The starting design is a 63-residue minibinder with a short strand near its N-terminus followed by three helices. Its target is a phage tail assembly protein from Xanthobacter, and at the outset it has no well-defined way of sitting on that protein. Every structure and every gain or loss of binding described here is computed, not measured.

Target sequence: MTAKITDNADGTKTVHLSAPVTTYDGQVREVVLRAPTYSDFMALGDPTSLIIAAGSALPQDDMVVIRQYVERLSSVPPEHLTQIHALVDAMALAEAVKRFFREASAGISTPSPTPSSSTSAGPSEMSAA

Starting binder sequence: QLVIRIKIYDPNFIYRLIRIVRFLRDNGDDDTIRAVVRFVYRLRDSDGEDFFEDLVRIIRSLL

This is the structural model for those sequences.
Amino acid sequence: MTAKITDNADGTKTVHLSAPVTTYDGQVREVVLRAPTYSDFMALGDPTSLIIAAGSALPQDDMVVIRQYVERLSSVPPEHLTQIHALVDAMALAEAVKRFFREASAGISTPSPTPSSSTSAGPSEMSAA
Amino acid sequence: QLVIRIKIYDPNFIYRLIRIVRFLRDNGDDDTIRAVVRFVYRLRDSDGEDFFEDLVRIIRSLL
Repeated sequence: MTAKITDNADGTKTVHLSAPVTTYDGQVREVVLRAPTYSDFMALGDPTSLIIAAGSALPQDDMVVIRQYVERLSSVPPEHLTQIHALVDAMALAEAVKRFFREASAGISTPSPTPSSSTSAGPSEMSAA
Repeated sequence: QLVIRIKIYDPNFIYRLIRIVRFLRDNGDDDTIRAVVRFVYRLRDSDGEDFFEDLVRIIRSLL
């Protein structure tokens, strides 16, 4: 499941699908997810919990919440996302959502691309920023 | 039967985890505390050390 997710310069992530999705604008093989905002987090909440039980402490992803993030962040309308049947594609979409949260919690913004036209002494920005 | 669920990306995650560890200590549930410590170490390895430095320090103070 490597190379299915591309980090874009604008802070979005592109998920490369194994099969095309048919939209009103034609077929697409990619889903672009924008970074979640504070408003998104307030609406949908945290997608991952730590489950502590006798003798164990394991993370558990809430796949309902993750699906809601995919639908909310996606460049592809939710009604067309239902065409995604391959497990590898569903897992890549979920991983992309989780990477946004992992990056935010680590204090690392979305990685900046290699700066090409911003080598001047302009204002510094965070890398997701 | 008792299941405690806390949100990992909650801004108060560290604070909530510390409170849970205190409850486990008060109940003598050392096995569950050890499981929590193992989880914290895995997060440190995957997410960077700064995020979890406070957690490790505080959990040590409770053990």

Each step changes one or more binder residues in the running best and is judged against that design. The starting design holds the role first.

Should D31M go into the affinity-maturation round?

Prediction: Optional; binding seems unaffected. The change replaces a negative charge in the binder's second helix with a flexible, nonpolar methionine, which only grazes target G55. So faint a contact probably adds little, and the starting design remains the running best.

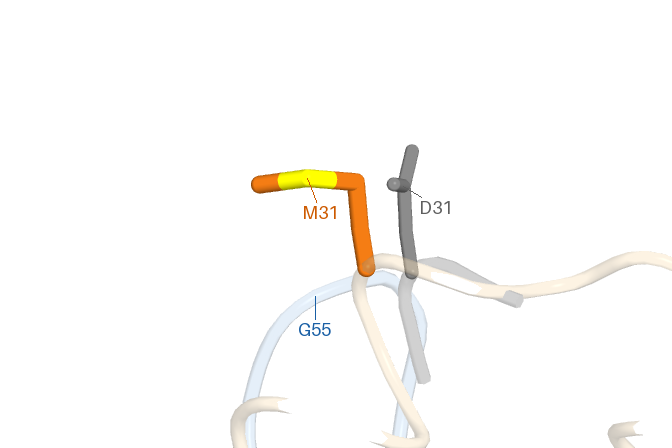
D31M is shown beside target G55, with the old side chain in gray, the new one in orange and the target in blue. Here and below, any dashes link polar atoms that lie close in one sampled model; the text counts only contacts that most of the models share.

Is binding gained or reduced with I8V?

Prediction: Neither; it is about the same. In the loop after the binder's strand, valine keeps the branched, greasy character of isoleucine with one carbon fewer. Neither version settles on the target, so there are no reliable contacts to compare, and I8 stays.

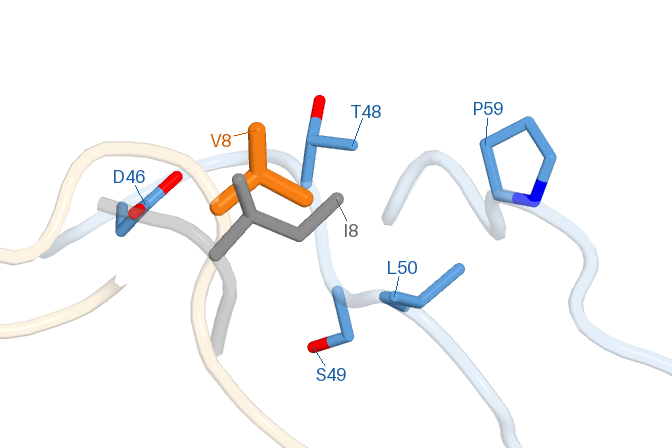
I8V is shown with target D46, T48, S49, L50 and P59.

If the binder carried I6V, Y9V and D47G, would its binding get stronger?

Prediction: No, it would weaken instead. These changes trim a strand residue, remove an aromatic ring from the following loop and put a flexible glycine in the loop before the third helix. With no dependable placement before or after, contacts cannot tell us which change matters. All three are dropped.

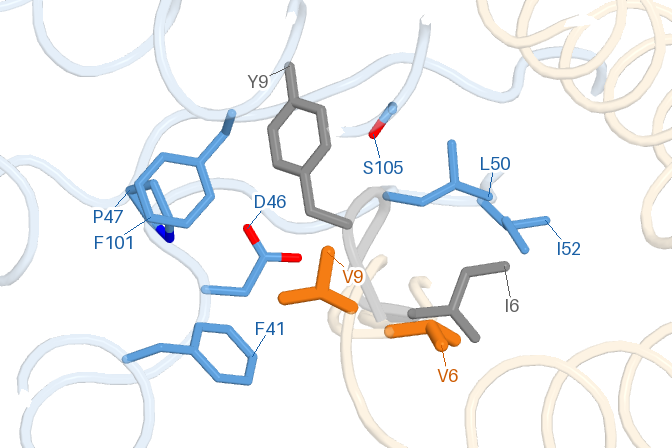
Y9V and I6V are shown with target residues including F41, P47, L50, I52 and F101.

With F13L, R38L and D47L, is binding tightened or loosened?

Prediction: Loosened, by the look of it. Leucine replaces an aromatic residue in the first helix, a positive charge in the second and a negative charge in the loop beyond. The greasier binder still finds no definite seat, so the cause is unclear, and the set is discarded.

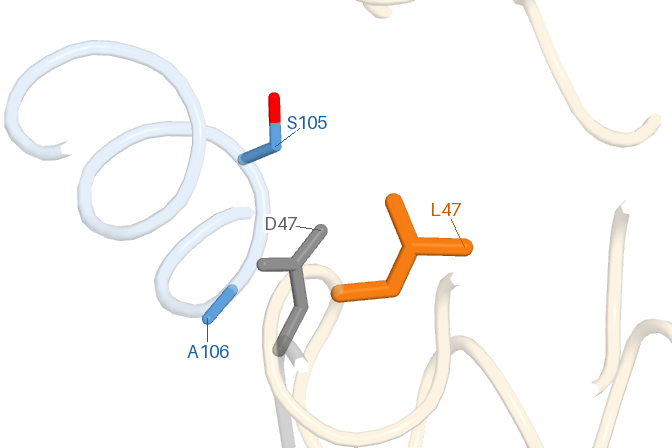
D47L is shown near target S105 and A106, with the old binder laid onto the new pose.

Does L17A leave binding unchanged?

Prediction: No, binding goes down. Alanine removes most of a hydrophobic side chain from the first helix. That might loosen the binder's own core, though neither design is placed firmly enough for contacts to offer an explanation. The binder keeps L17.

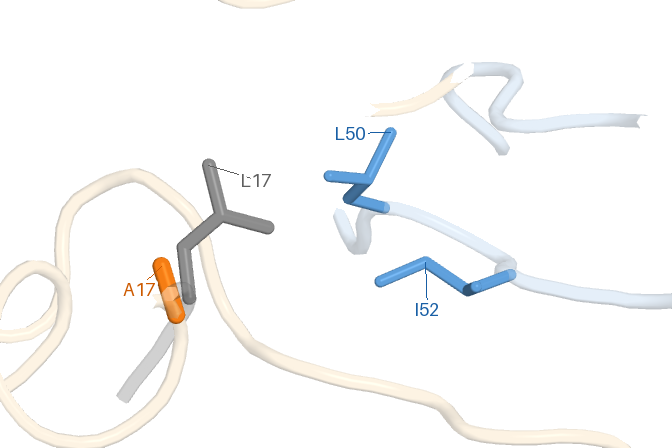
L17A is shown with target L50 and I52.

Do L2Y, D47V and E49S together compromise binding?

Prediction: They don't; they strengthen it, and this becomes the running best. The binder now takes up a recognizable position. Its Y2 brushes target I52, A53 and A54, while its loop residue V47 lightly meets target S105 and A106. Binder S49, in the third helix, makes no lasting contact.

Shedding two negative charges may ease the approach to the target, but the new contacts are light, and no single change can take the credit.

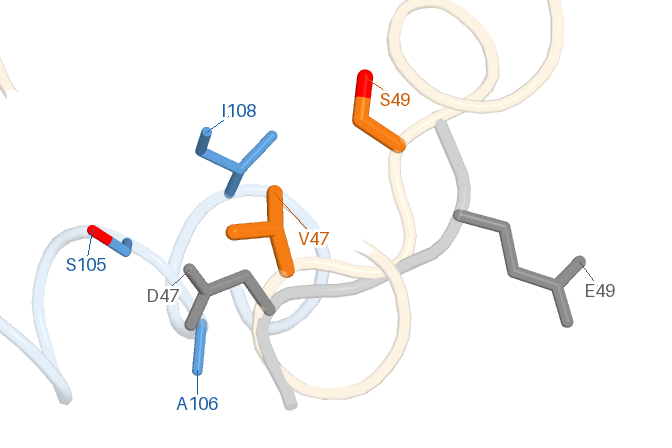
D47V and E49S are shown with target S105, A106 and I108, with the old binder laid onto the new pose.

Should K7P go into the affinity-maturation round?

Prediction: Yes; it seems to boost binding greatly, and it joins the running best. The lysine in the binder's strand looks useful: it rests on target D46, hydrogen-bonds to that residue's backbone and to target S49, and forms a salt bridge with target D62. Proline keeps only the packing against target D46. Elsewhere, binder Y9 gains contact with target P47 and binder V36 with target A57, while binder I6 stops packing against target L50.

Proline restricts the backbone, and here it may hold the end of the strand in a shape that fits the target. Such a fit could outweigh polar bonds, which must compete with water.

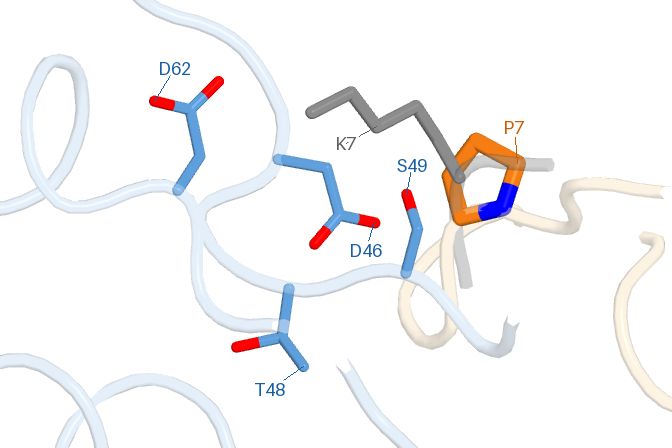
K7P is shown with target D46, T48, S49 and D62.

Is binding gained or reduced with R5I, T32Y and D54N?

Prediction: Sharply reduced, so none is kept. In the running best, strand residue R5 lies against target S49 and I51 and hydrogen-bonds to target Q60. Binder T32, in the second helix, bonds to the backbone of target G55, while binder D54, in the third, has no consistent partner.

The variant loses its defined position altogether. Losing arginine's reach or forcing a large ring into threonine's place could each be responsible, but this step does not separate them.

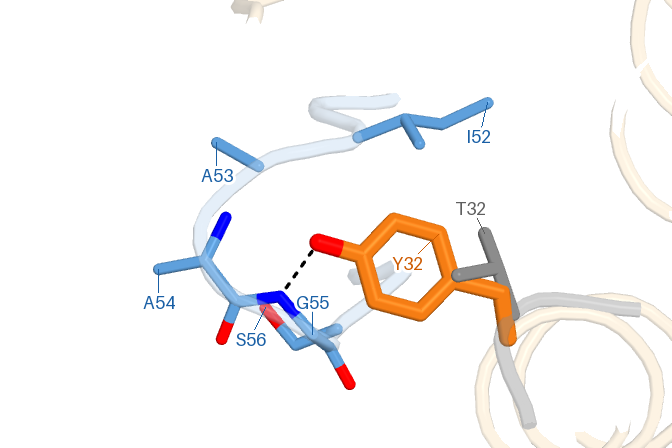
T32Y is shown with target I52, A53, A54, G55 and S56.

If the binder carried I20A, would its binding get stronger?

Prediction: Yes, it would, and I20A is carried forward. Isoleucine in the first helix presses against target I52, whereas alanine hardly reaches it, and binder Y2 also eases off target A53. Lost contacts alone do not explain a gain. One possibility is that a small side chain leaves target I52 more room to settle against the binder.

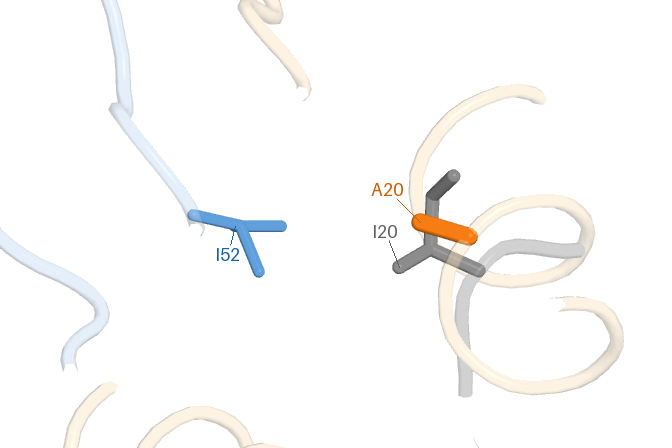
I20A is shown beside target I52.

With V21A, is binding tightened or loosened?

Prediction: Seemingly neither. This is the next position along the first helix, but neither valine nor alanine keeps up any contact with the target, which probably explains why trimming it matters so little. The running best retains V21.

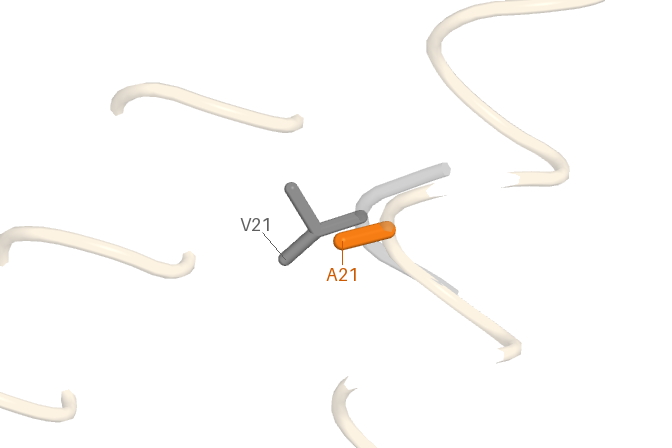
V21A is shown with no target residue close enough to draw.

Does F51Y leave binding unchanged?

Prediction: Yes, essentially unchanged. The phenylalanine in the third helix has no regular contact with the target. Tyrosine, which adds a hydroxyl, leans on target S109, and the binder shifts. The extra contact brings no evident net benefit, and the change is not adopted.

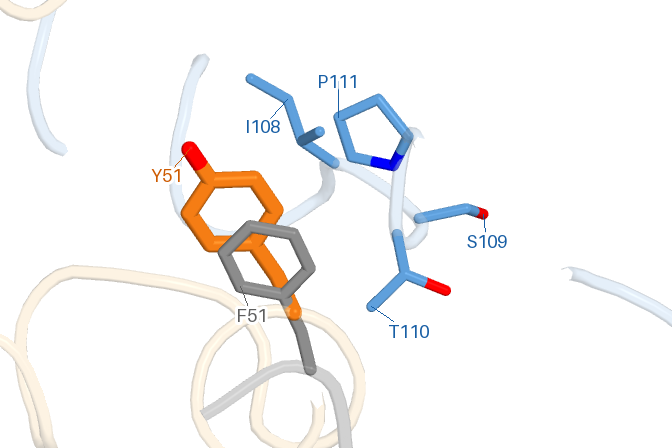
F51Y is shown with target I108, S109, T110 and P111, with the old binder laid onto the new pose.

Does A20L compromise binding?

Prediction: Yes, binding is compromised, so A20 stays. Leucine restores packing against target I52, and binder I6 also comes to rest on that residue, but binder V36 loses its hold there. Both isoleucine and leucine fare worse than alanine at binder position 20, which suggests that bulk here disturbs how target I52 fits among the surrounding side chains.

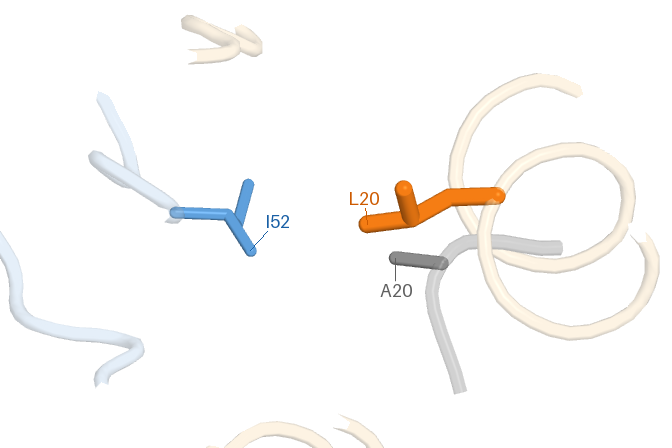
A20L is shown beside target I52.

Should I6N go into the affinity-maturation round?

Prediction: No; it seems to undermine binding severely. Binder I6 pairs backbone to backbone with target L50, as neighboring strands do in a sheet. With asparagine, the binder has no reliable placement. Asparagine has the same backbone groups, but it is polar and less suited to strands, so isoleucine probably helps hold the strand in shape for pairing.

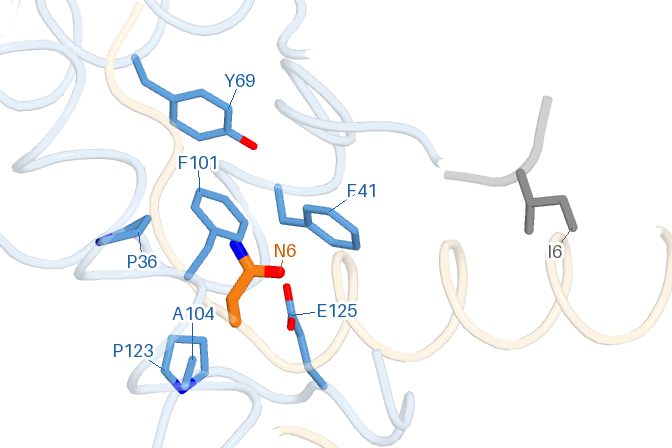
I6N is shown with the variant laid onto the earlier design's pose, among target residues including P36, F41, Y69 and F101.

Is binding gained or reduced with Y2L, R5E and Y9W?

Prediction: Greatly reduced, and the set is rejected. Leucine at binder position 2 skims target I52 and A53 much as tyrosine does. Glutamate at position 5 still lies on target S49 and I51, but reverses the charge and loses the hydrogen bond to that serine. Tryptophan at position 9 keeps tyrosine's contacts with target F41, D46, P47, F101 and S105, and adds target R102.

The binder also moves. The charge reversal and the larger ring are both plausible causes, though neither is tested alone.

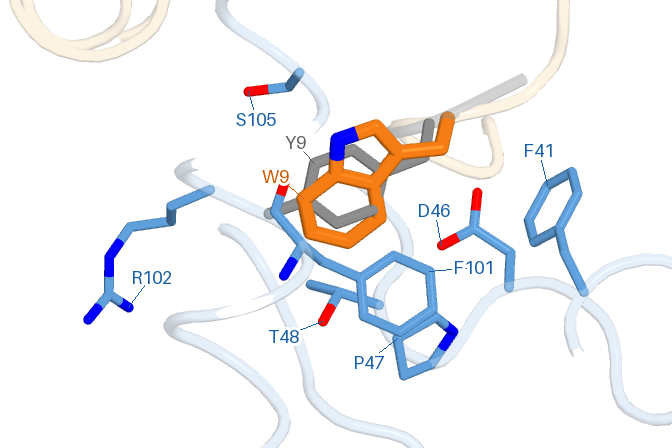
Y9W is shown with target residues including F41, D46, P47, F101, R102 and S105.

If the binder carried F13H, would its binding get stronger?

Prediction: No, it would weaken a great deal, so F13 stays. This first-helix phenylalanine rests on target L50. The smaller, more polar histidine makes no stable contact, the binder shifts, and its R5 loses the hydrogen bond to target S49. Covering the target's leucine appears to call for a substantial nonpolar surface.

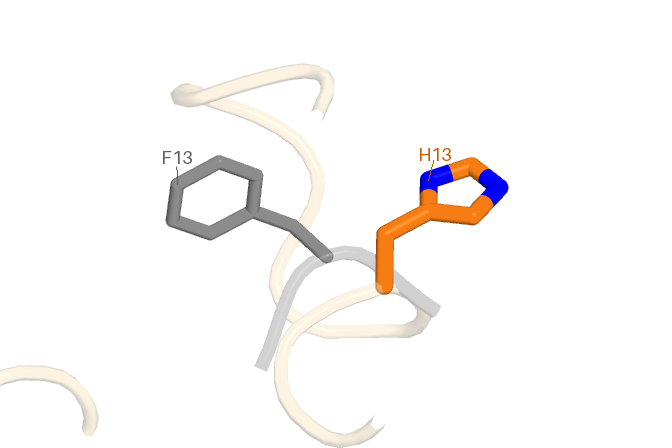
F13H is shown with the old binder laid onto the new pose and no target residue near enough to draw.

With I8P, is binding tightened or loosened?

Prediction: Loosened drastically, by the look of it, and I8 is retained. Its backbone hydrogen-bonds to target D46 and T48, and the residue nestles against target T48, S49 and L50. With proline, the binder no longer docks in a definite way.

Proline has no backbone NH to donate, which likely breaks the pairing. The same amino acid can thus suit binder position 7 and disrupt the position next door, where the backbone is bonding.

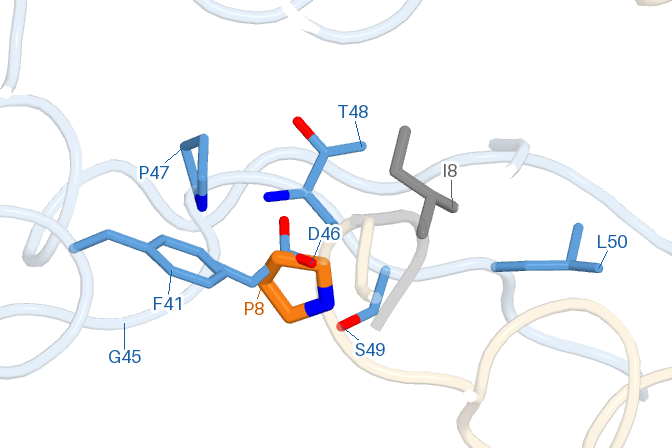
I8P is shown with the variant laid onto the earlier design's pose, near target F41 and G45 through L50.

Does F39I leave binding unchanged?

Prediction: Yes, more or less. Phenylalanine in the second helix sits against target L50 and P59. Isoleucine keeps those partners and adds target A57 as the binder adjusts its position. Hydrophobic bulk seems to matter more here than an aromatic ring, but with no clear gain the running best keeps F39.

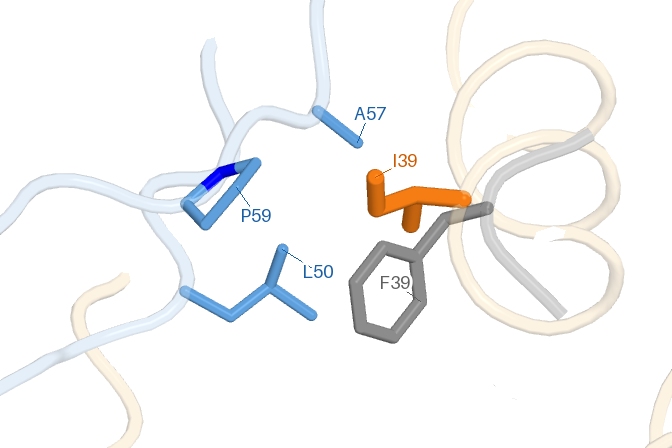
F39I is shown with target L50, A57 and P59.

Do Y2V, I8V and L17A together compromise binding?

Prediction: Yes, badly, and all three are left behind. Valine at binder position 2 still brushes target I52 and A53, and valine at position 8 preserves isoleucine's backbone bonds and packing. Alanine at position 17 loses leucine's light touch on target L50 and I52, and the binder shifts.

In the starting design, L17A alone is predicted to hurt while I8V is neutral. That makes L17A a reasonable suspect, although it is not isolated in this background.

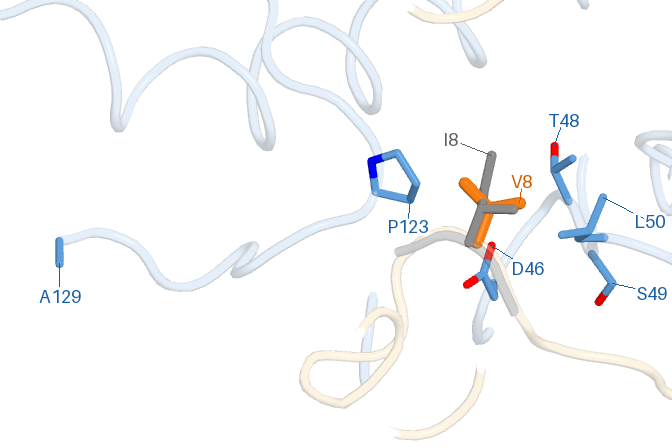
I8V is shown with target residues including D46, T48, S49 and L50.

Should V36P go into the affinity-maturation round?

Prediction: No; it seems to weaken binding dramatically. Proline packs against target I52 as valine does, and binder R5 even gains a hydrogen bond to target Q60 as the binder repositions. These contacts do not account for the loss. More likely, proline distorts the second helix by interrupting its backbone hydrogen bonds.

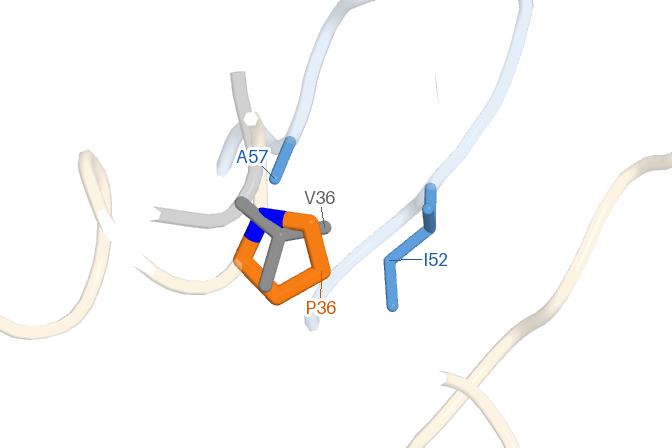
V36P is shown with target I52 and A57.

The best design overall carries L2Y, K7P, I20A, D47V and E49S. It is predicted to bind far better than the starting design, with a confidently modelled interface.

Final binder sequence: QYVIRIPIYDPNFIYRLIRAVRFLRDNGDDDTIRAVVRFVYRLRDSVGSDFFEDLVRIIRSLL

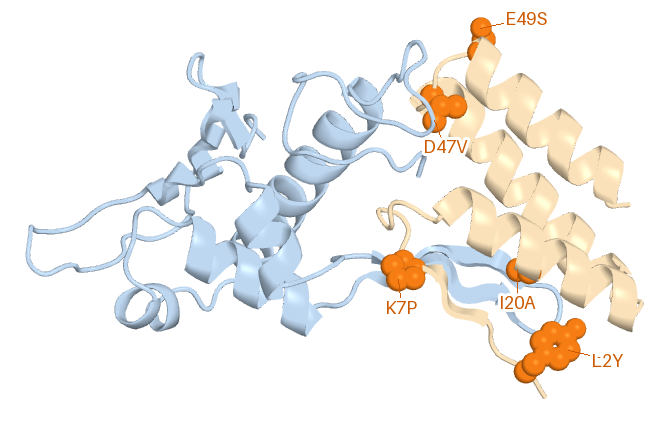
The whole final complex is shown with the target in pale blue, the binder in pale orange and the side chains that differ from the start as orange spheres.

The predictions favor a binder that lays its strand alongside the target's. Binder I4, I6 and I8 pair through their backbones with target I52, L50 and T48, respectively, and the backbone of binder residues 8 to 10 bonds to target D46. Branched hydrophobic residues suit the pairing positions, with proline at position 7. Binder Y9 sets its ring among target F41, P47, F101 and S105, binder R5 reaches across target S49 and I51, and binder T32 bonds to the backbone of target G55. These three look worth keeping, though they are changed only in combinations.

The helices supply a nonpolar cover for the target's strands. Target L50 is best met by phenylalanine at binder position 13 and a bulky hydrophobe, phenylalanine or isoleucine, at 39. Around target I52, the favored binder residues are valine at 36, leucine at 17 and a small alanine at 20.

The predictions argue against polar replacements at binder positions 6 and 13, proline at 8 or 36, and bulk at 20. Throughout, they appear to reward a well-fitted backbone and suitably sized side chains more than added contacts.